Engineer: The target is DivK, a bacterial response regulator, with this sequence: MRILIAEDHPDNREMLTRRLERRGYEVRCAENGAEAVDMAKESLPDLILMDISMPVMSGIEATKMLRQTPDTSAVKIVALTAHAMESARRECMEAGCDDFATKPVDFAGLIALIEKHAPVANRNV

The starting binder is this nanobody: EVQLVESGGGLVQPGRSLTLSCAASGFTVSTSFMGWYRQAPGKQRELVAAIYQSLQFYIDSVRGRFTISRDNAKNSIYLQMNSLRPEDTALYYCARASRGSGSESSQIYWGQGTQVTVSS

Here is the predicted structure of the unmutated complex.
Amino acid sequence: MRILIAEDHPDNREMLTRRLERRGYEVRCAENGAEAVDMAKESLPDLILMDISMPVMSGIEATKMLRQTPDTSAVKIVALTAHAMESARRECMEAGCDDFATKPVDFAGLIALIEKHAPVANRNV
Amino acid sequence: EVQLVESGGGLVQPGRSLTLSCAASGFTVSTSFMGWYRQAPGKQRELVAAIYQSLQFYIDSVRGRFTISRDNAKNSIYLQMNSLRPEDTALYYCARASRGSGSESSQIYWGQGTQVTVSS
């Protein structure tokens, strides 16, 4: 399963990458929303972990951009947000996120969200 | 050296049109993530429209009125702004987002800005 992590803090990005790779996920990283769009268009991941608060282009803006074209419009996006309030959840869902997790990230809970949205084994070969 | 030079701003009445231009040098626009940002008085700078390969993005308040485009021969991007409203009044910036490589972080490059004022 290929995962793209969009996270602007290098320590968080490295920690999530190492932990997910130990679980057998293939991981690539973006430092902001623009880079996330660039990388998803170059090679479509199975799921994006999208930090909402990033410089240059926010995760909300990146999600909206990815949803605007058939090439990327179906990619699974789990938002990472510092805000647990209903307004933060609503904003993520309105932008087109498939789910969300609050920071600081509970890794066991994050794995459950990743597996909830994992593609079923695709026999359409 | 990366440079972005905006032009085309001005004072116009509501409902009129303007075309903003951004001439780029030091890199190739056709392979870059490019955007138009704006900063209204008293507000933070916000993304307005972006273009990368076949992907385009517009914020909801300008969708259907503004069109971002690219001219690869002139190494330039444009923002066609139709049906202008007073709330579109802002300083408009051209921007390039540069992808990180190896140990280098991603960067954003800004133009100087061109003022758009929409008033009766």
């Amino acid at each position: 399963m290929r995962i793209l992590i969009a996270e602007d803090h290098p320590d968080n990005r490295e920690m999530l990458t190492r932990r997910l790779e130990r679980r057998g996920y293939e991981v690539r990283c973006a430092e902001n929303g623009a880079e996330a769009v660039d990388m998803a268009k170059e090679s479509l991941p199975d799921l994006i972990l999208m930090d909402i608060s990033m410089p240059v282009m926010s995760g909300i803006e990146a999600t909206k951009m990815l949803r605007q074209t058939p090439d990327t419009s179906a990619v699974k996006i789990v938002a990472l947000t510092a805000h647990a309030m209903e307004s933060a959840r609503r904003e993520c869902m309105e932008a087109g996120c498939d789910d969300f997790a609050t920071k600081p990230v509970d890794f066991a809970g994050l794995i459950a969200l990743i597996e909830k949205h994992a593609p079923v084994a695709n026999r359409n070969v | 050296e990366v440079q972005l030079v905006e032009s085309g701003g001005g004072l116009v009445q509501p409902g009129r049109s303007l075309t903003l231009s951004c001439a780029a040098s030091g890199f190739t626009v056709s392979t870059s993530f490019m955007g138009w940002y704006r900063q209204a008085p008293g507000k933070q700078r916000e993304l307005v429209a972006a273009i990368y390969q076949s992907l385009q993005f517009y914020i909801d308040s300008v969708r259907g009125r503004f069109t971002i485009s690219r001219d690869n021969a002139k190494n330039s991007i444009y923002l066609q702004m139709n049906s202008l409203r007073p709330e579109d009044t802002a300083l408009y910036y051209c921007a390039r987002a540069s992808r990180g490589s190896g140990s280098e972080s991603s960067q954003i490059y800004w133009g100087q800005g061109t003022q758009v004022t929409v008033s009766s």

How does it sit?

Analyst: It lies against a mostly helical surface. The structures and outcomes here are all computed predictions, not laboratory measurements. Numbering runs sequentially along each chain rather than by an antibody scheme.

Binder F33, in CDR1, rests on a nonpolar patch of target A34, V37, M57 and M65. In CDR2, Y52 hydrogen bonds to target D38, while L55 and F57 gather around target M65. In CDR3, R99 pairs with target D38 and E42, and G100 and S106 add hydrogen bonds. Binder I108 and framework Y37 both meet target V56.

Engineer: What does S105N do in CDR3?

Analyst: Predicted binding is greatly reduced. The serine only grazes target E31, yet with asparagine the nanobody has no reliable placement. So light a contact doesn't explain the loss.

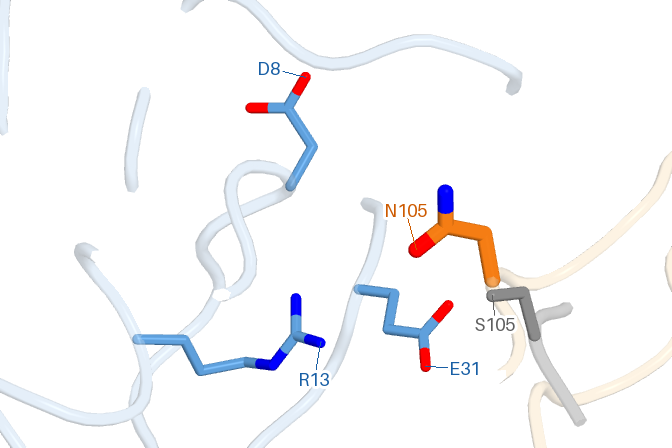
S105N overlaid on the earlier pose, with the old side chain gray, the new one orange, and target D8, R13 and E31 blue. Each close-up shows one of several predicted models, with close polar atoms joined by dashes; some don't hold up in repeat predictions, and the text doesn't count them.

Engineer: And R99S, in the same loop?

Analyst: The modelled interaction gets much weaker. Arginine forms salt bridges with target D38 and E42 and lies against E35 and M39, despite the positive R28 nearby. The serine variant's pose is uncertain, probably because this acidic patch calls for a long, positive side chain.

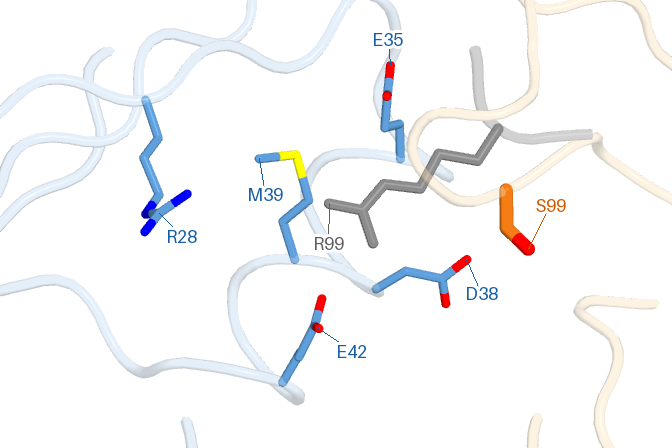
R99S with target R28, E35, D38, M39 and E42.

Engineer: How does F33Y fare in CDR1?

Analyst: It is predicted to be strongly deleterious. Phenylalanine contacts target A34, V37, M57 and M65, and adding one hydroxyl leaves no dependable pose. That nonpolar patch may have neither room nor a hydrogen-bond partner for it.

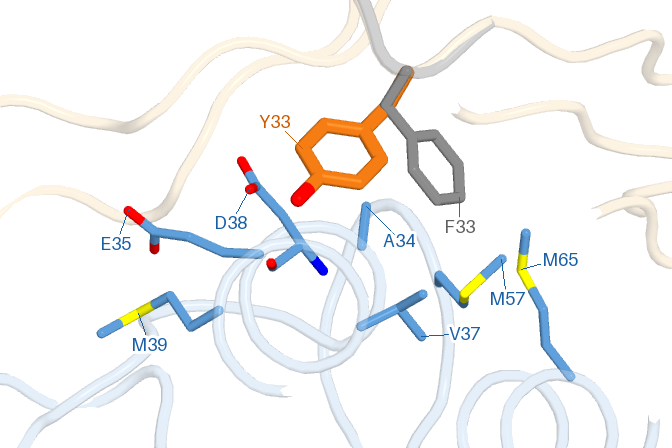
F33Y overlaid on the earlier pose, near target A34, V37, D38, M57 and M65.

Engineer: What about S106H in CDR3?

Analyst: That is computed to be highly unfavorable. Serine hydrogen bonds to target E31 and N32, and its backbone also bonds to E31. The histidine variant cannot be placed with confidence, which suggests the ring is too bulky this close to the target loop.

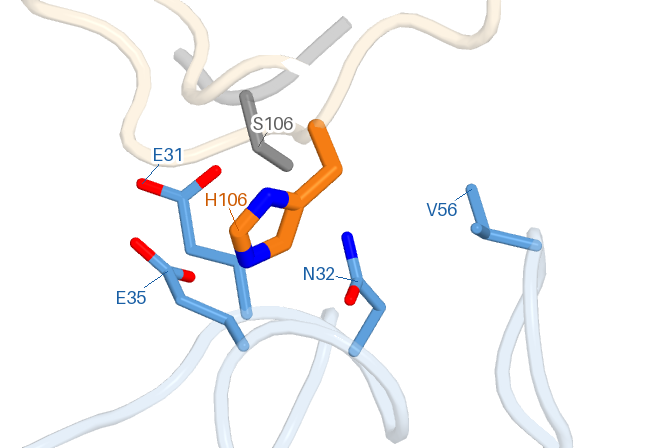
S106H overlaid on the earlier pose, beside target E31, N32, E35 and V56.

Engineer: Back in CDR1, what comes of F33S?

Analyst: Predicted binding is sharply reduced, and the pose becomes unreliable. A small, polar serine presumably cannot cover the target's nonpolar patch around V37 and M65 as the phenyl ring does.

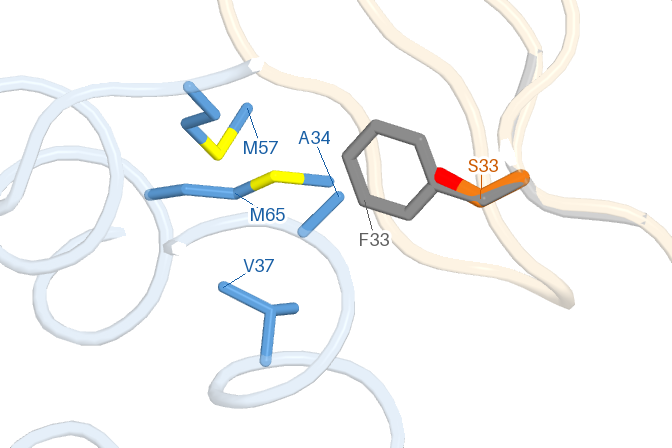
F33S overlaid on the earlier pose, with target A34, V37, M57 and M65.

Engineer: The next round is G100N, in CDR3.

Analyst: The modelled interaction gets weaker. Glycine's backbone hydrogen bonds to target E35, whereas asparagine gives no trustworthy arrangement. Having no side chain may let glycine bend the loop or approach closely enough for that bond.

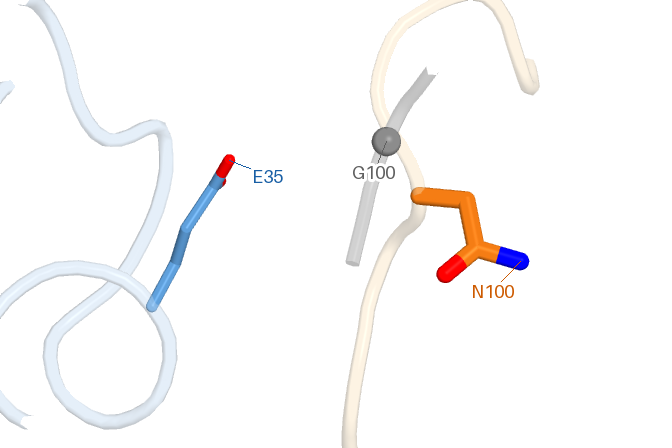
G100N beside target E35.

Engineer: What happens with S106A?

Analyst: Predicted binding is improved, and this variant becomes the current lead. Alanine gives up the side-chain hydrogen bonds to target E31 and N32, but keeps the backbone bond and nestles against E31. Taken with histidine, this suggests that smallness matters more here than the hydroxyl, whose bonds may barely repay the cost of shedding water.

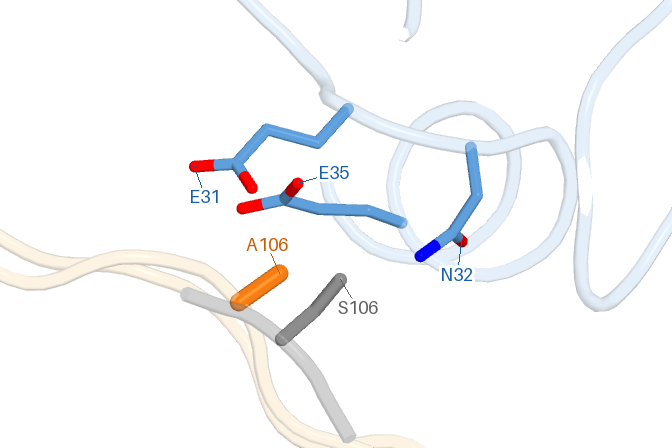
S106A with target E31, N32 and E35.

Engineer: With S106A carried forward, what does F33W do?

Analyst: It is computed to be very unfavorable. Phenylalanine's fit against target A34, V37, M57 and M65 gives way to an uncertain pose, perhaps because tryptophan is too large. With tyrosine and serine also losing, the patch appears selective for both size and nonpolar character.

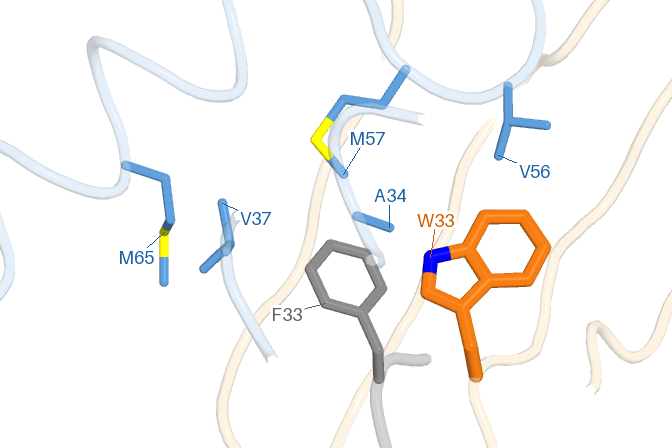
F33W among target A34, V37, V56, M57 and M65.

Engineer: And S54D, in CDR2?

Analyst: The modelled interaction gets stronger, so the edit joins S106A in the current lead. Serine has no lasting contact, while aspartate forms a salt bridge with target K41 and touches T69. Binder Q53 also settles against K41. These gains seem to outweigh having the target's negative D71 nearby.

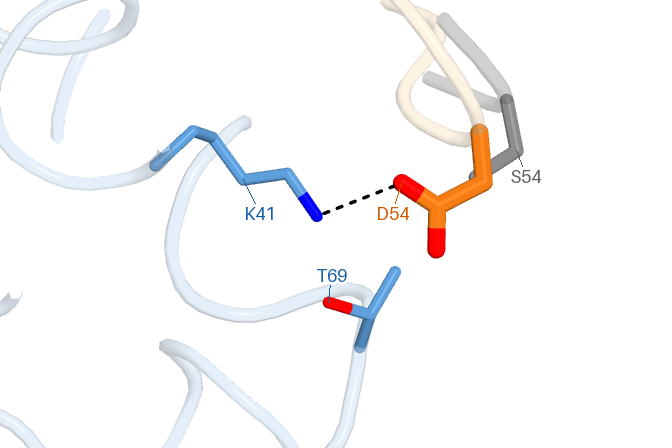
S54D with target K41 and T69.

Engineer: How does R99S behave on this background?

Analyst: Again it is predicted to be severely deleterious. In the current lead, arginine still bridges to target D38 and E42, and with serine there is no convincing pose. The new charge pair in CDR2 apparently cannot stand in for it.

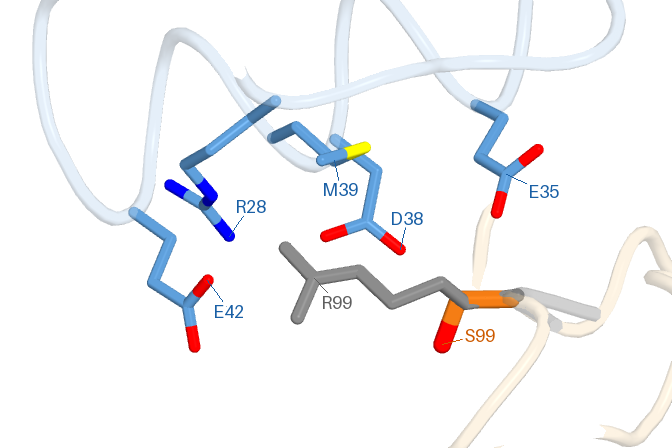
R99S overlaid on the earlier pose, near target R28, E35, D38, M39 and E42.

Engineer: What about I108L in CDR3?

Analyst: Predicted binding is greatly reduced. Both isomers lie against target V56, so the contacts don't account for the difference. Isoleucine branches nearer the backbone, which might matter for the fit or the loop's shape.

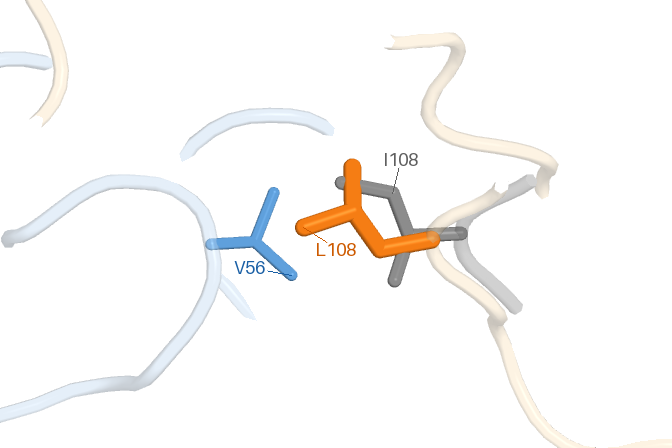
I108L against target V56.

Engineer: And A97Y, at the start of that loop?

Analyst: It is predicted to be neutral, and the current lead keeps alanine. That residue just brushes target A34 and V56, while tyrosine makes fuller contact with both. There seems to be room for a ring, but more contact brings no clear gain.

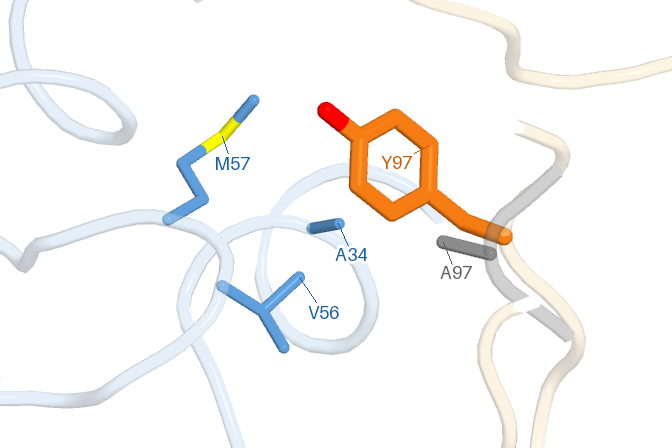
A97Y with target A34, V56 and M57.

Engineer: What does G100N do in the current lead?

Analyst: This time the modelled interaction gets much weaker. Glycine's backbone bond to target E35 is there beforehand, and asparagine again leaves the placement unresolved. Losses on both backgrounds support a preference for glycine.

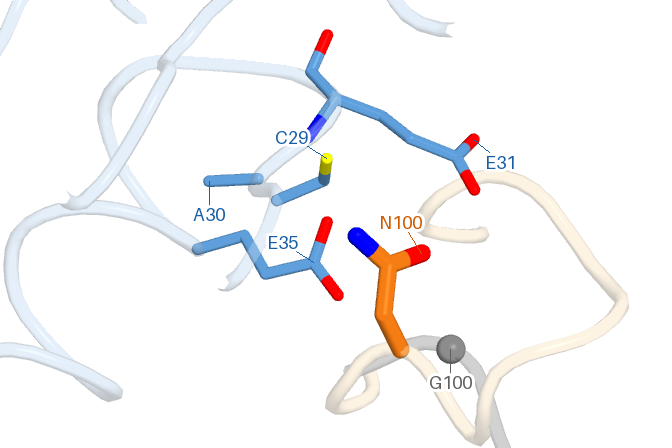
G100N overlaid on the earlier pose, near target C29, A30, E31 and E35.

Engineer: Moving to CDR2, how does Y52N fare?

Analyst: It is computed to be strongly unfavorable. Asparagine retains a hydrogen bond to target D38 but loses the ring's packing against D38 and K41. A new contact between binder framework L47 and target E61 doesn't make up for it. The hydrogen bond alone looks insufficient.

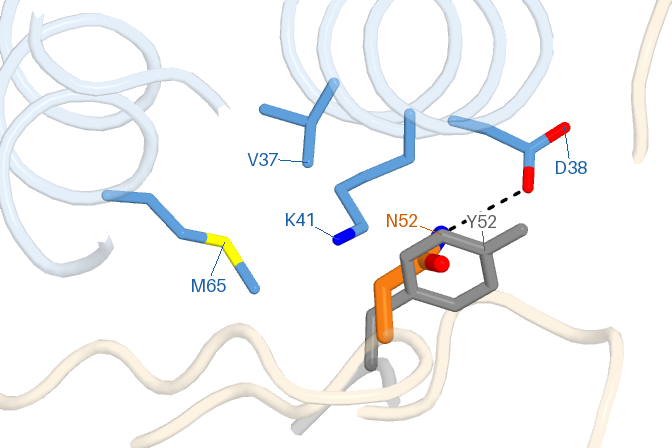
Y52N with target V37, D38, K41 and M65.

Engineer: And Y52L?

Analyst: That edit is predicted to be beneficial, and it enters the current lead. Leucine loses the hydrogen bond, yet stays against target D38 and K41 and reaches V37. Binder F57 also gains contact with target M57. Set beside asparagine, this suggests that position 52 contributes mainly through nonpolar packing.

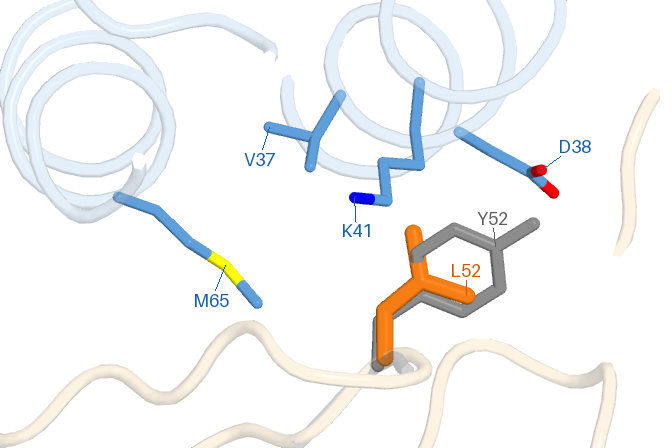
Y52L with target V37, D38, K41 and M65.

Engineer: What comes of D54L, in the same loop?

Analyst: Predicted binding is reduced, so aspartate stays. Leucine loses the salt bridge to target K41 and, like the original serine, finds no consistent partner. Relieving any repulsion from target D71 seems not to compensate.

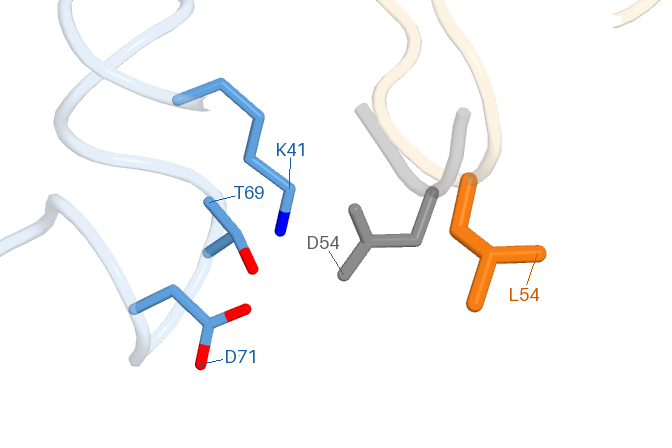
D54L near target K41, T69 and D71.

Engineer: How about F57Y, also in CDR2?

Analyst: Predicted binding is essentially unchanged, and phenylalanine stays. Either ring rests on target M57, E61, K64 and M65. Unlike the patch under binder F33, this site includes charged residues and may leave the hydroxyl access to water.

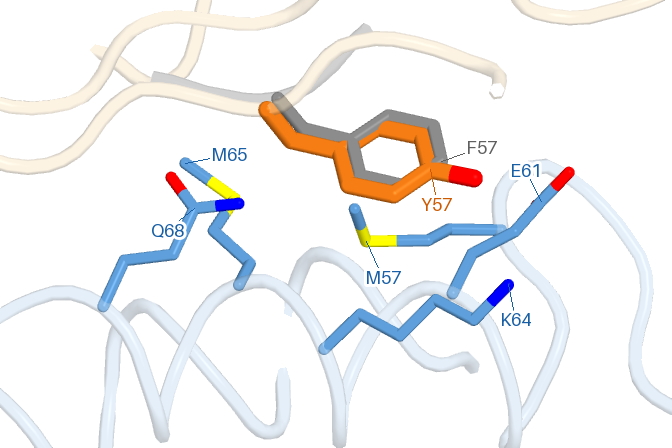
F57Y with target M57, E61, K64, M65 and Q68.

Engineer: Which design ranks highest overall?

Analyst: The one carrying Y52L, S54D and S106A. Its predicted binding is greatly improved over the start, and its interface is modelled with confidence. Its sequence is: EVQLVESGGGLVQPGRSLTLSCAASGFTVSTSFMGWYRQAPGKQRELVAAILQDLQFYIDSVRGRFTISRDNAKNSIYLQMNSLRPEDTALYYCARASRGSGSESAQIYWGQGTQVTVSS

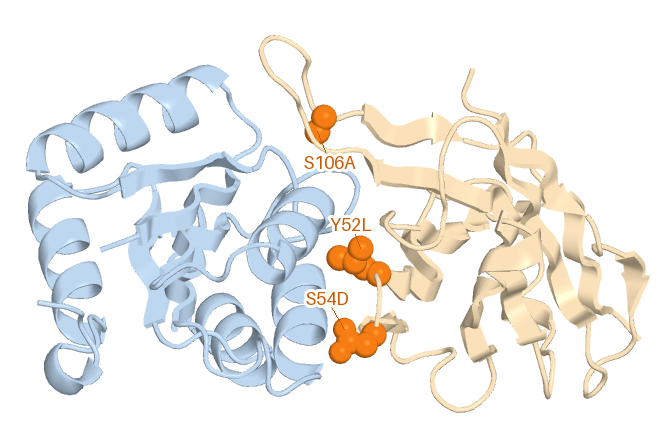
The whole final complex, with the target pale blue, the binder pale orange, and the Y52L, S54D and S106A side chains as orange spheres.

Engineer: So what does this target want from a binder?

Analyst: The predictions favor a closely fitted nonpolar center with complementary charges beside it. Binder F33 covers target A34, V37, M57 and M65, leucine at 52 extends the packing over target V37, D38 and K41, and isoleucine at 108 meets target V56. Binder position 57 accepts phenylalanine or tyrosine. For charge, they favor arginine at 99 facing the target's acidic D38 and E42, and aspartate at 54 facing target K41. Where the CDR3 backbone bonds to target E35 and E31, small residues do best: glycine at 100 and alanine at 106.

They weigh against resizing or adding polarity to binder F33, removing the charge at 54 or 99, putting a short polar residue at 52, or enlarging 100 or 106. Even the mild-looking S105N and I108L carry large predicted costs.